# Side-chain substitutions in a nanobody against dTTP/UTP pyrophosphatase

The starting design is a nanobody (VHH) of 113 residues, modelled against a helix and neighbouring loops and strands of dTTP/UTP pyrophosphatase. All structures and binding outcomes here are computed, and none is measured.

Target sequence: MTPLYLASGSPRRRELLTQIGVPFIVISAPVDESPLPSESAPAYVERLARAKAAAGLVSVDGPAVVLGADTAVVLDGRILGKPENREDALAMLADLSGREHQVLTAVALDDGQRVHSFCVTSTVRFRAISTDEAQRYWASGEPSDKAGGYAIQGLGAVFVSGLSGSYSAVVGLPLCETADLLGQFGIACWQSLAHTPEVTNPQ

Starting nanobody: QVQLQESGGGLVQAGGSLRLSCAASGNTFRLYRSGWYRQAPGKEREFVAAITTDGLTKYADSVKGRFTISRDNAKNTVYLQMNSLKPEDTAVYYCASEGEEYWGQGTQVTVSS

Residues are numbered sequentially along each chain, without an antibody numbering scheme. In CDR1, the binder's Tyr32 lies across target Ala51, Ala54 and Ala55, while Arg33 forms a salt bridge with target Asp110. In CDR2, Thr52 and Lys58 meet target Val58, and Lys58 also hydrogen-bonds to the backbone of target Val60. In CDR3, Glu98 pairs with target Arg50. Each trial alters the parent, meaning the best design so far.

## Trial 1: A50L, T57P and E100S

With A50L and T57P in CDR2 and E100S in CDR3, the modelled interaction gets stronger. Binder Ala50 only grazes target Val58, whereas the longer leucine makes a nonpolar contact with target Leu57. Pro57 brushes Val58 as threonine does, and Ser100 gives up the glutamate's contact with target Gln113.

The whole nanobody also shifts. Its Leu31 reaches target Leu36, and framework Tyr37 meets target Gln113 and hydrogen-bonds to the Gly112 backbone. Binder Arg30 moves away from the like charge of target Arg50, while Tyr32 and Arg33 lose touch with target Ala51 and Leu57, respectively. No single substitution can take the credit, and all three are carried forward.

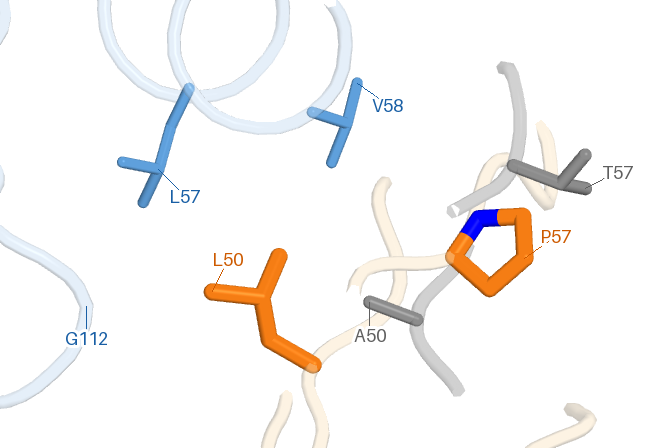
A50L and T57P near target Leu57, Val58 and Gly112, with old side chains in gray, new ones in orange and target residues in blue. The close-ups each come from a single predicted structure, whose polar contacts are dashed; the text follows the consensus of the predictions, so the two can differ.

## Trial 2: L31F, Y32K and E98I

The combination of L31F, Y32K and E98I is predicted to be severely damaging, and the variant cannot be placed reliably on the target. In the parent, Leu31 rests against target Leu36, Tyr32 skims target Arg50, and Glu98 forms a salt bridge with that arginine. Removing the acid while adding a lysine nearby plausibly turns attraction into repulsion, although the bulkier Phe31 could also contribute. The parent is kept.

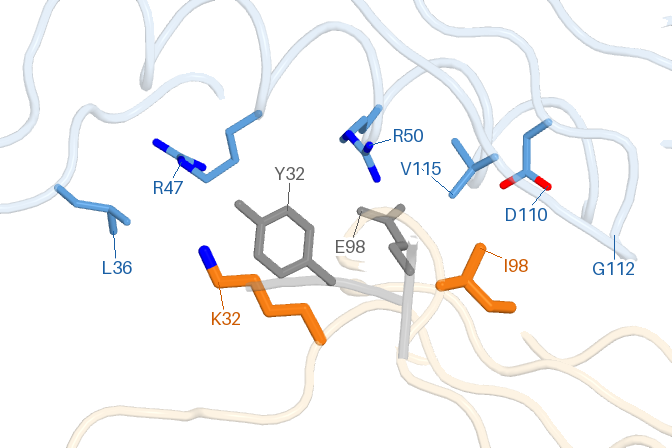
E98I and Y32K laid onto the parent's pose, near target Leu36, Arg47, Arg50 and Val115.

## Trial 3: R33G and T52K

Pairing R33G with T52K, the nanobody is predicted to bind far more weakly, with no dependable binding position. Glycine can replace neither Arg33's salt bridge with target Asp110 nor its contact with Ala54. Lysine at 52 puts a long, charged chain where a compact threonine fits against target Ala54 and Val58. Either could explain the loss, and neither is retained.

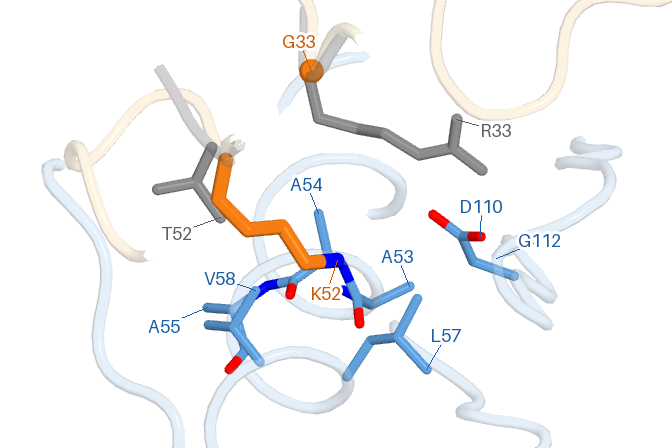
R33G and T52K laid onto the parent's pose, near target Ala54, Val58 and Asp110.

## Trial 4: R33T, K58I and E98V

The modelled interaction gets much weaker with R33T, K58I and E98V, leaving the pose uncertain. Each replaces a charged side chain with a neutral, branched one. The new residues cannot form the salt bridges to target Asp110 and Arg50, or the hydrogen bonds that binder Lys58 makes to the backbone of target Leu57, Val60 and Gly62. Nonpolar bulk seems a poor exchange for these bonds, and the parent stands.

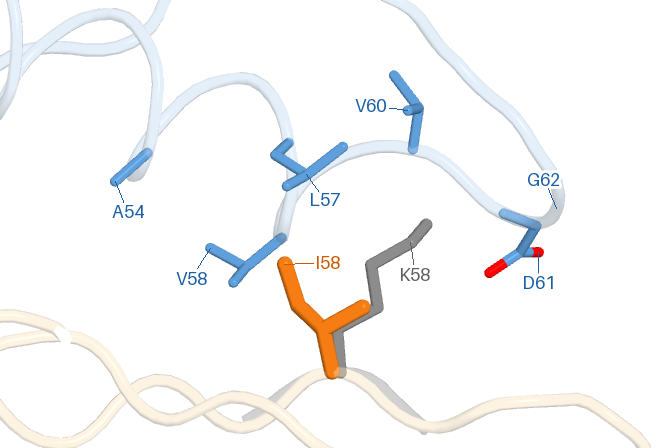
K58I laid onto the parent's pose, near target Leu57, Val58, Val60 and Gly62.

## Trial 5: F29S and E101D

Together, F29S in CDR1 and E101D in CDR3 are predicted to be advantageous. Neither original residue holds a lasting contact in the parent. Ser29 now lightly touches target Leu36, and Asp101 forms a salt bridge with target Arg50, suggesting that the shorter acid places its charge better.

Binder Arg30 also settles against Leu36 and pairs with target Glu39, while Tyr32 hydrogen-bonds to Arg50. In exchange, binder Leu31, Leu50 and Glu98 lose their close fit against target Leu36, Leu57 and Arg50, respectively. The gain belongs to the pair, and both substitutions enter the parent.

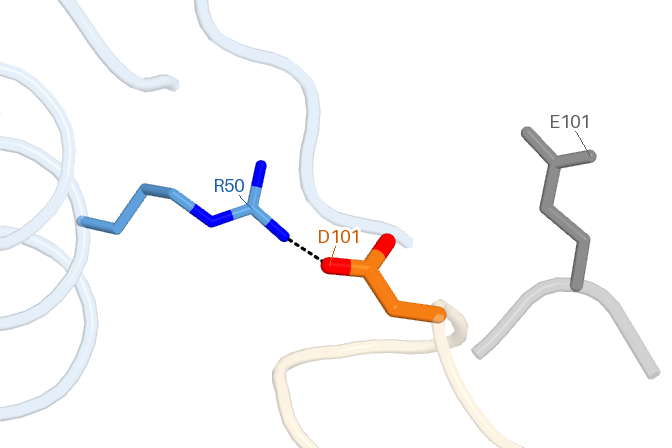
E101D beside target Arg50, with the previous binder laid onto the new pose.

## Trial 6: R33N and K58R

A variant carrying R33N and K58R is predicted to bind much more weakly and has no trustworthy pose. Asparagine lacks the reach and charge that Arg33 brings to target Asp110. Arginine at 58 stays positive, but its broad, flat tip may not suit the backbone oxygens that receive lysine's compact amino group. The two effects cannot be separated, and the variant is dropped.

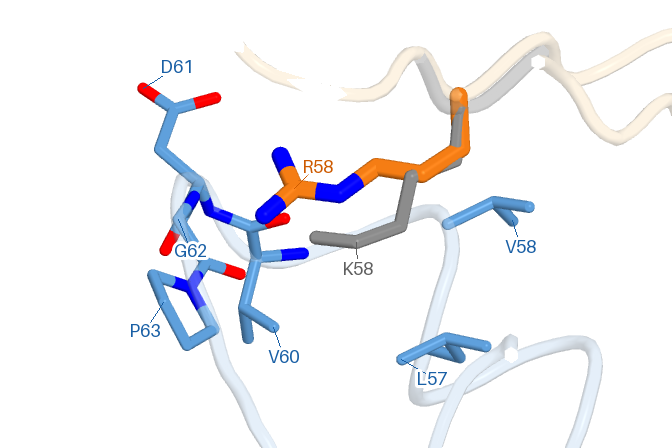
K58R laid onto the parent's pose, near target Leu57, Val60 and Gly62.

## Trial 7: S34T

S34T is predicted to be tolerated, with essentially no change in binding. Neither serine nor threonine at this CDR1 position stays in contact with the target, so the added methyl group apparently has little to act on. The parent keeps Ser34.

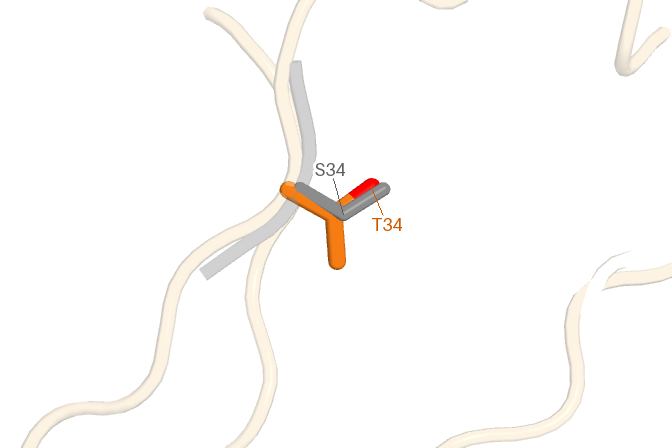
S34T, with no target residue close enough to be drawn.

## Trial 8: L56F

After L56F, the modelled interaction is about as strong as before. Both side chains at this CDR2 position lie against target Val58. The small valine may offer no extra surface for an aromatic ring to cover. Phenylalanine is not adopted.

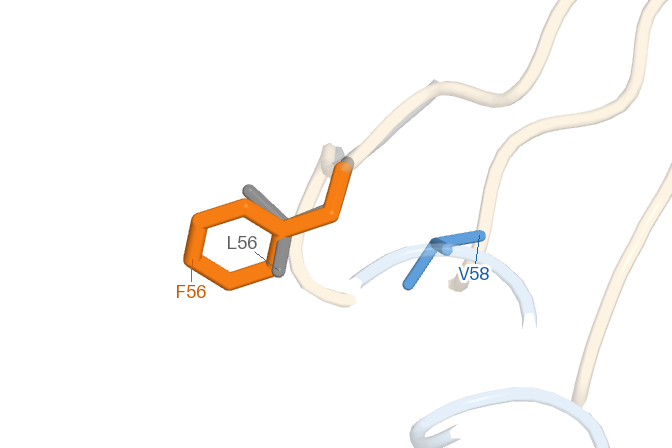
L56F beside target Val58.

## Trial 9: R33Y and P57A

Combining R33Y and P57A is predicted to be highly damaging, and the model finds no convincing placement. Tyrosine is large and can donate a hydrogen bond, but it cannot supply a positive partner for target Asp110. Binder Pro57 only brushes target Val58, though alanine could loosen CDR2. The lost salt bridge is the likelier cause, and the parent is unchanged.

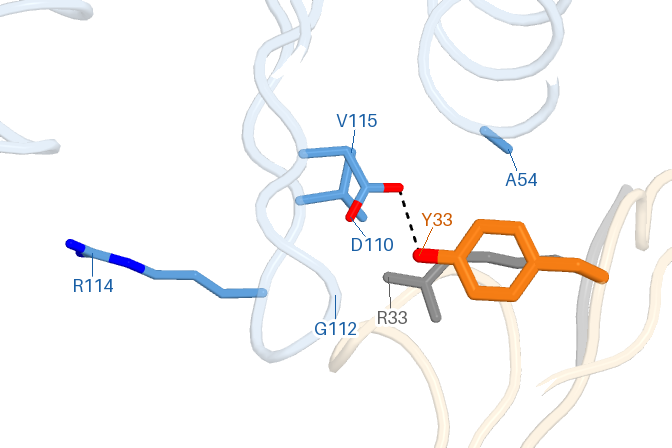
R33Y near target Ala54, Asp110, Gly112 and Arg114.

## Trial 10: L56K

With L56K alone, the nanobody is predicted to bind more tightly. Lysine lies against target Val58 just as leucine does, and no new bond appears. Its hydrocarbon stem may preserve the contact while its charged tip stays in water, but the contacts do not explain the gain. Lys56 is carried forward.

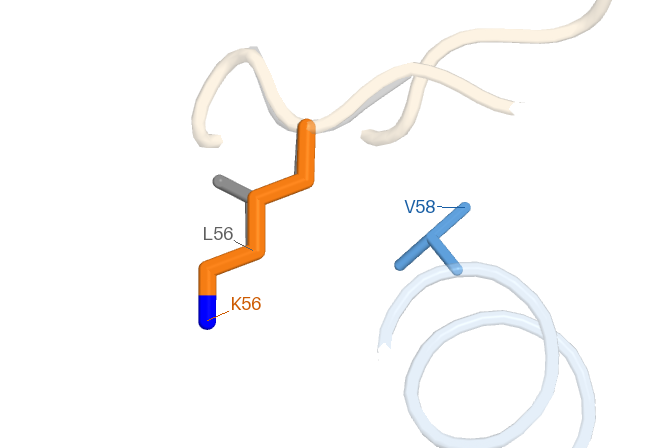
L56K beside target Val58.

## Trial 11: S100A

Predicted binding is practically unchanged by S100A. Ser100 in CDR3 makes only glancing contact with target Val115, and alanine makes none that persists. The hydroxyl therefore seems to contribute little. The parent retains serine.

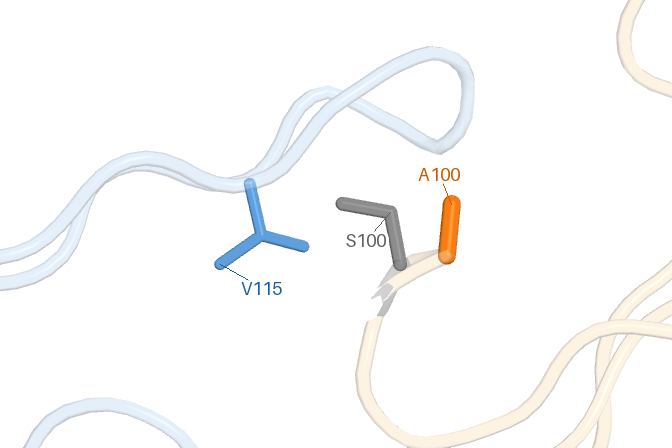
S100A near target Val115.

## Trial 12: L31I

L31I makes the modelled interaction stronger. Neither isomer keeps a contact with the target, but neighbouring Arg30 now lies against target Arg47. Isoleucine branches closer to the backbone and may subtly reshape CDR1. Any such effect is indirect, and a contact between two positive residues is not a clear explanation. Ile31 joins the parent.

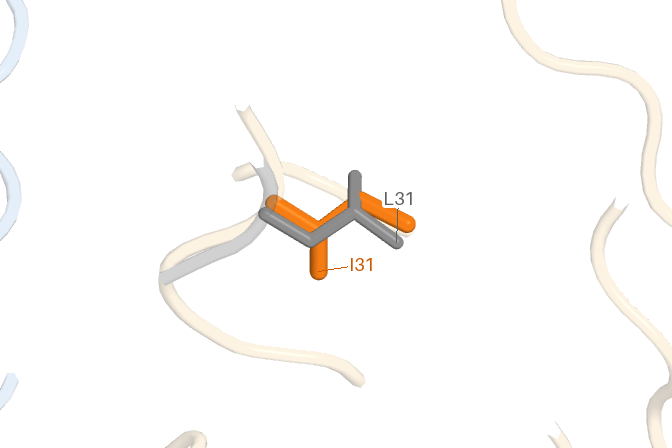
L31I, with no target residue near enough to be drawn.

## Trial 13: S29T

The S29T substitution is predicted to be tolerated, neither helping nor harming appreciably. Threonine grazes target Leu36 as serine does. Binder Arg30 loses its contact with target Arg47 at no evident cost, which suggests that this contact does not account for the gain from L31I. Ser29 stays.

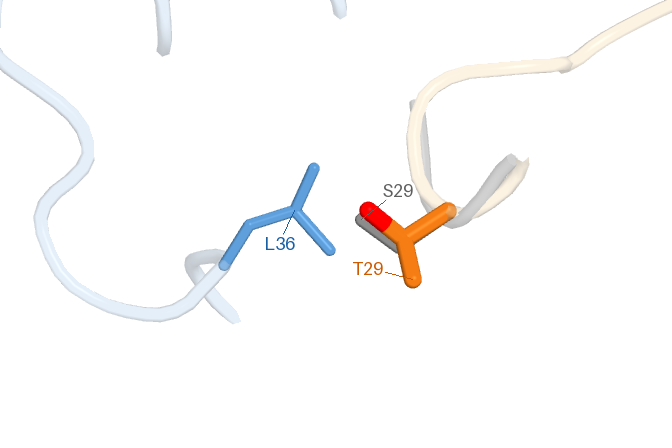
S29T near target Leu36.

## Trial 14: S29I and R33N

When S29I accompanies R33N, the modelled interaction gets far weaker and the pose becomes unreliable. Isoleucine adds bulk where serine just reaches target Leu36, and asparagine again removes the charge that pairs with target Asp110. Position 29 has accommodated phenylalanine, serine and threonine, so suspicion falls mainly on R33N. Both substitutions are discarded.

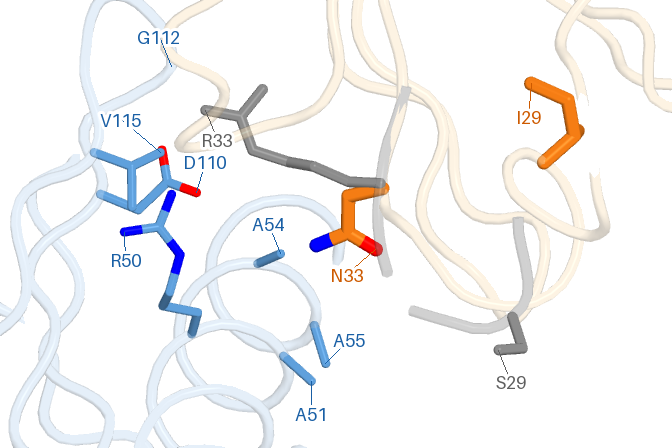
R33N and S29I laid onto the parent's pose, with target Arg50, Ala54 and Asp110 among the residues drawn.

## Trial 15: K56Y, P57T and D101K

Introducing K56Y, P57T and D101K is predicted to weaken binding greatly, and no credible pose remains. The first two alter CDR2 residues beside target Val58, while the third replaces the acidic partner of target Arg50 with a positive charge. Phenylalanine is tolerated at 56, and threonine occupies 57 in the starting design, so the charge reversal is the most plausible cause. The parent is retained.

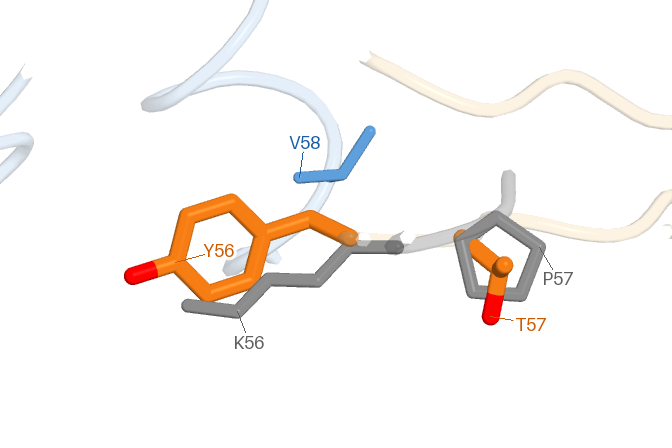
K56Y and P57T near target Val58.

## Trial 16: K58N

With the single substitution K58N, the nanobody is predicted to bind far more weakly. Binder Lys58 lies along target Leu57 and Val58 and hydrogen-bonds to the backbone of Leu57, Val60 and Gly62. Asparagine keeps the Leu57 hydrogen bond and the Val58 contact but loses the rest. Binder Arg30 also leaves target Arg47.

This trial isolates position 58. The short, neutral amide apparently cannot match a long side chain that carries a positive charge to the backbone oxygens just beyond the helix. Lys58 is kept.

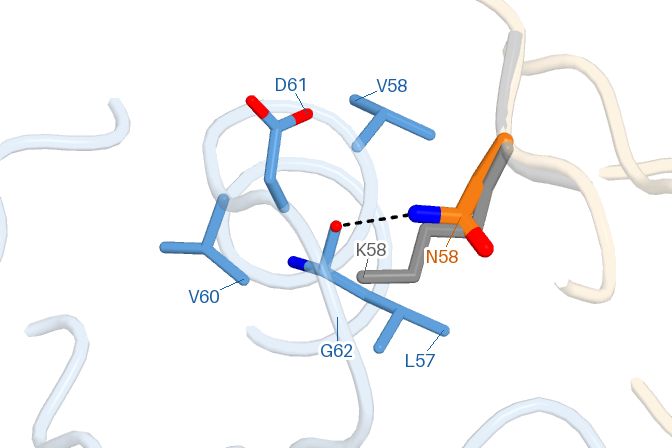
K58N near target Leu57, Val58, Val60 and Gly62.

## Trial 17: Y32F, R33K and K58T

Y32F, R33K and K58T together are predicted to be very damaging, and the binding position is no longer well defined. Phenylalanine keeps the ring that covers target Arg50, Ala51 and Ala54 but lacks the hydroxyl for hydrogen bonding. Lys33 preserves the charge facing target Asp110, with a different geometry. Thr58 is probably too short to reach the target's loop backbone. Since shortening position 58 is costly by itself, the other two substitutions cannot be judged here. None is adopted.

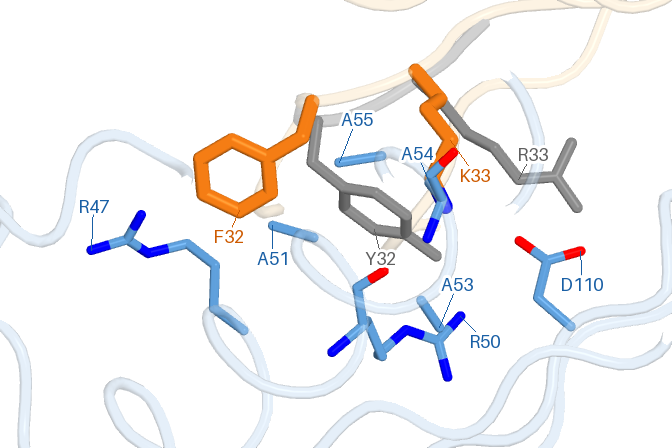
R33K and Y32F laid onto the parent's pose, near target Arg50, Ala51, Ala54 and Asp110.

## The resulting design

The best design is the one from trial 12, carrying F29S, L31I, A50L, L56K, T57P, E100S and E101D. It is predicted to bind much more tightly than the starting nanobody, and its interface is modelled with confidence.

Final nanobody: QVQLQESGGGLVQAGGSLRLSCAASGNTSRIYRSGWYRQAPGKEREFVALITTDGKPKYADSVKGRFTISRDNAKNTVYLQMNSLKPEDTAVYYCASEGSDYWGQGTQVTVSS

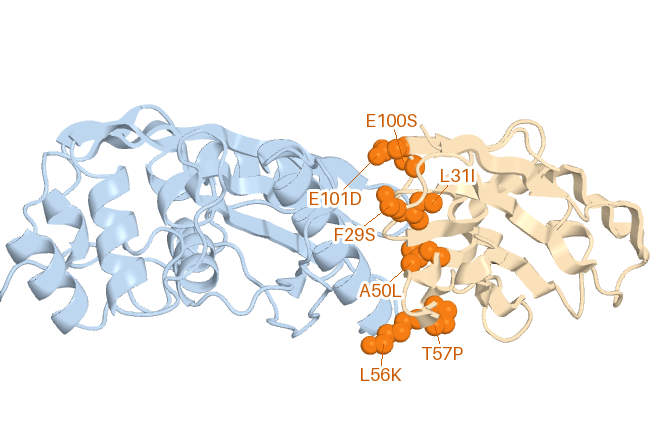
The final complex, with the target in pale blue, the binder in pale orange and the side chains that differ from the start as orange spheres.

## What this target wants from a binder

The predictions favor charged side chains arranged around a small nonpolar patch on the target's helix. The clearest preference is for lysine at binder position 58, long enough to lie along target Leu57 and Val58 and bond to the loop backbone beyond. Arginine at 33 supplies a partner for target Asp110. Every variant replacing it fares far worse in the model, although each also carries other substitutions.

Around target Arg50, the predictions favor aspartate at binder position 101 and tyrosine at 32, whose ring also covers the helix alanines. Binder Arg30 pairs with target Glu39, compact Thr52 fits against target Ala54 and Val58, and framework Tyr37, Arg45 and Phe47 meet the target's Gly112–Gln113 loop.

At the margins, lysine at 56 and isoleucine at 31 each improve predicted binding for reasons the contacts leave open, while small changes at 29, 34 and 100 make little difference. The changes to avoid, on these predictions, are shortening Lys58 and, less certainly, replacing Arg33 or exchanging the acids near target Arg50 for nonpolar or positive side chains.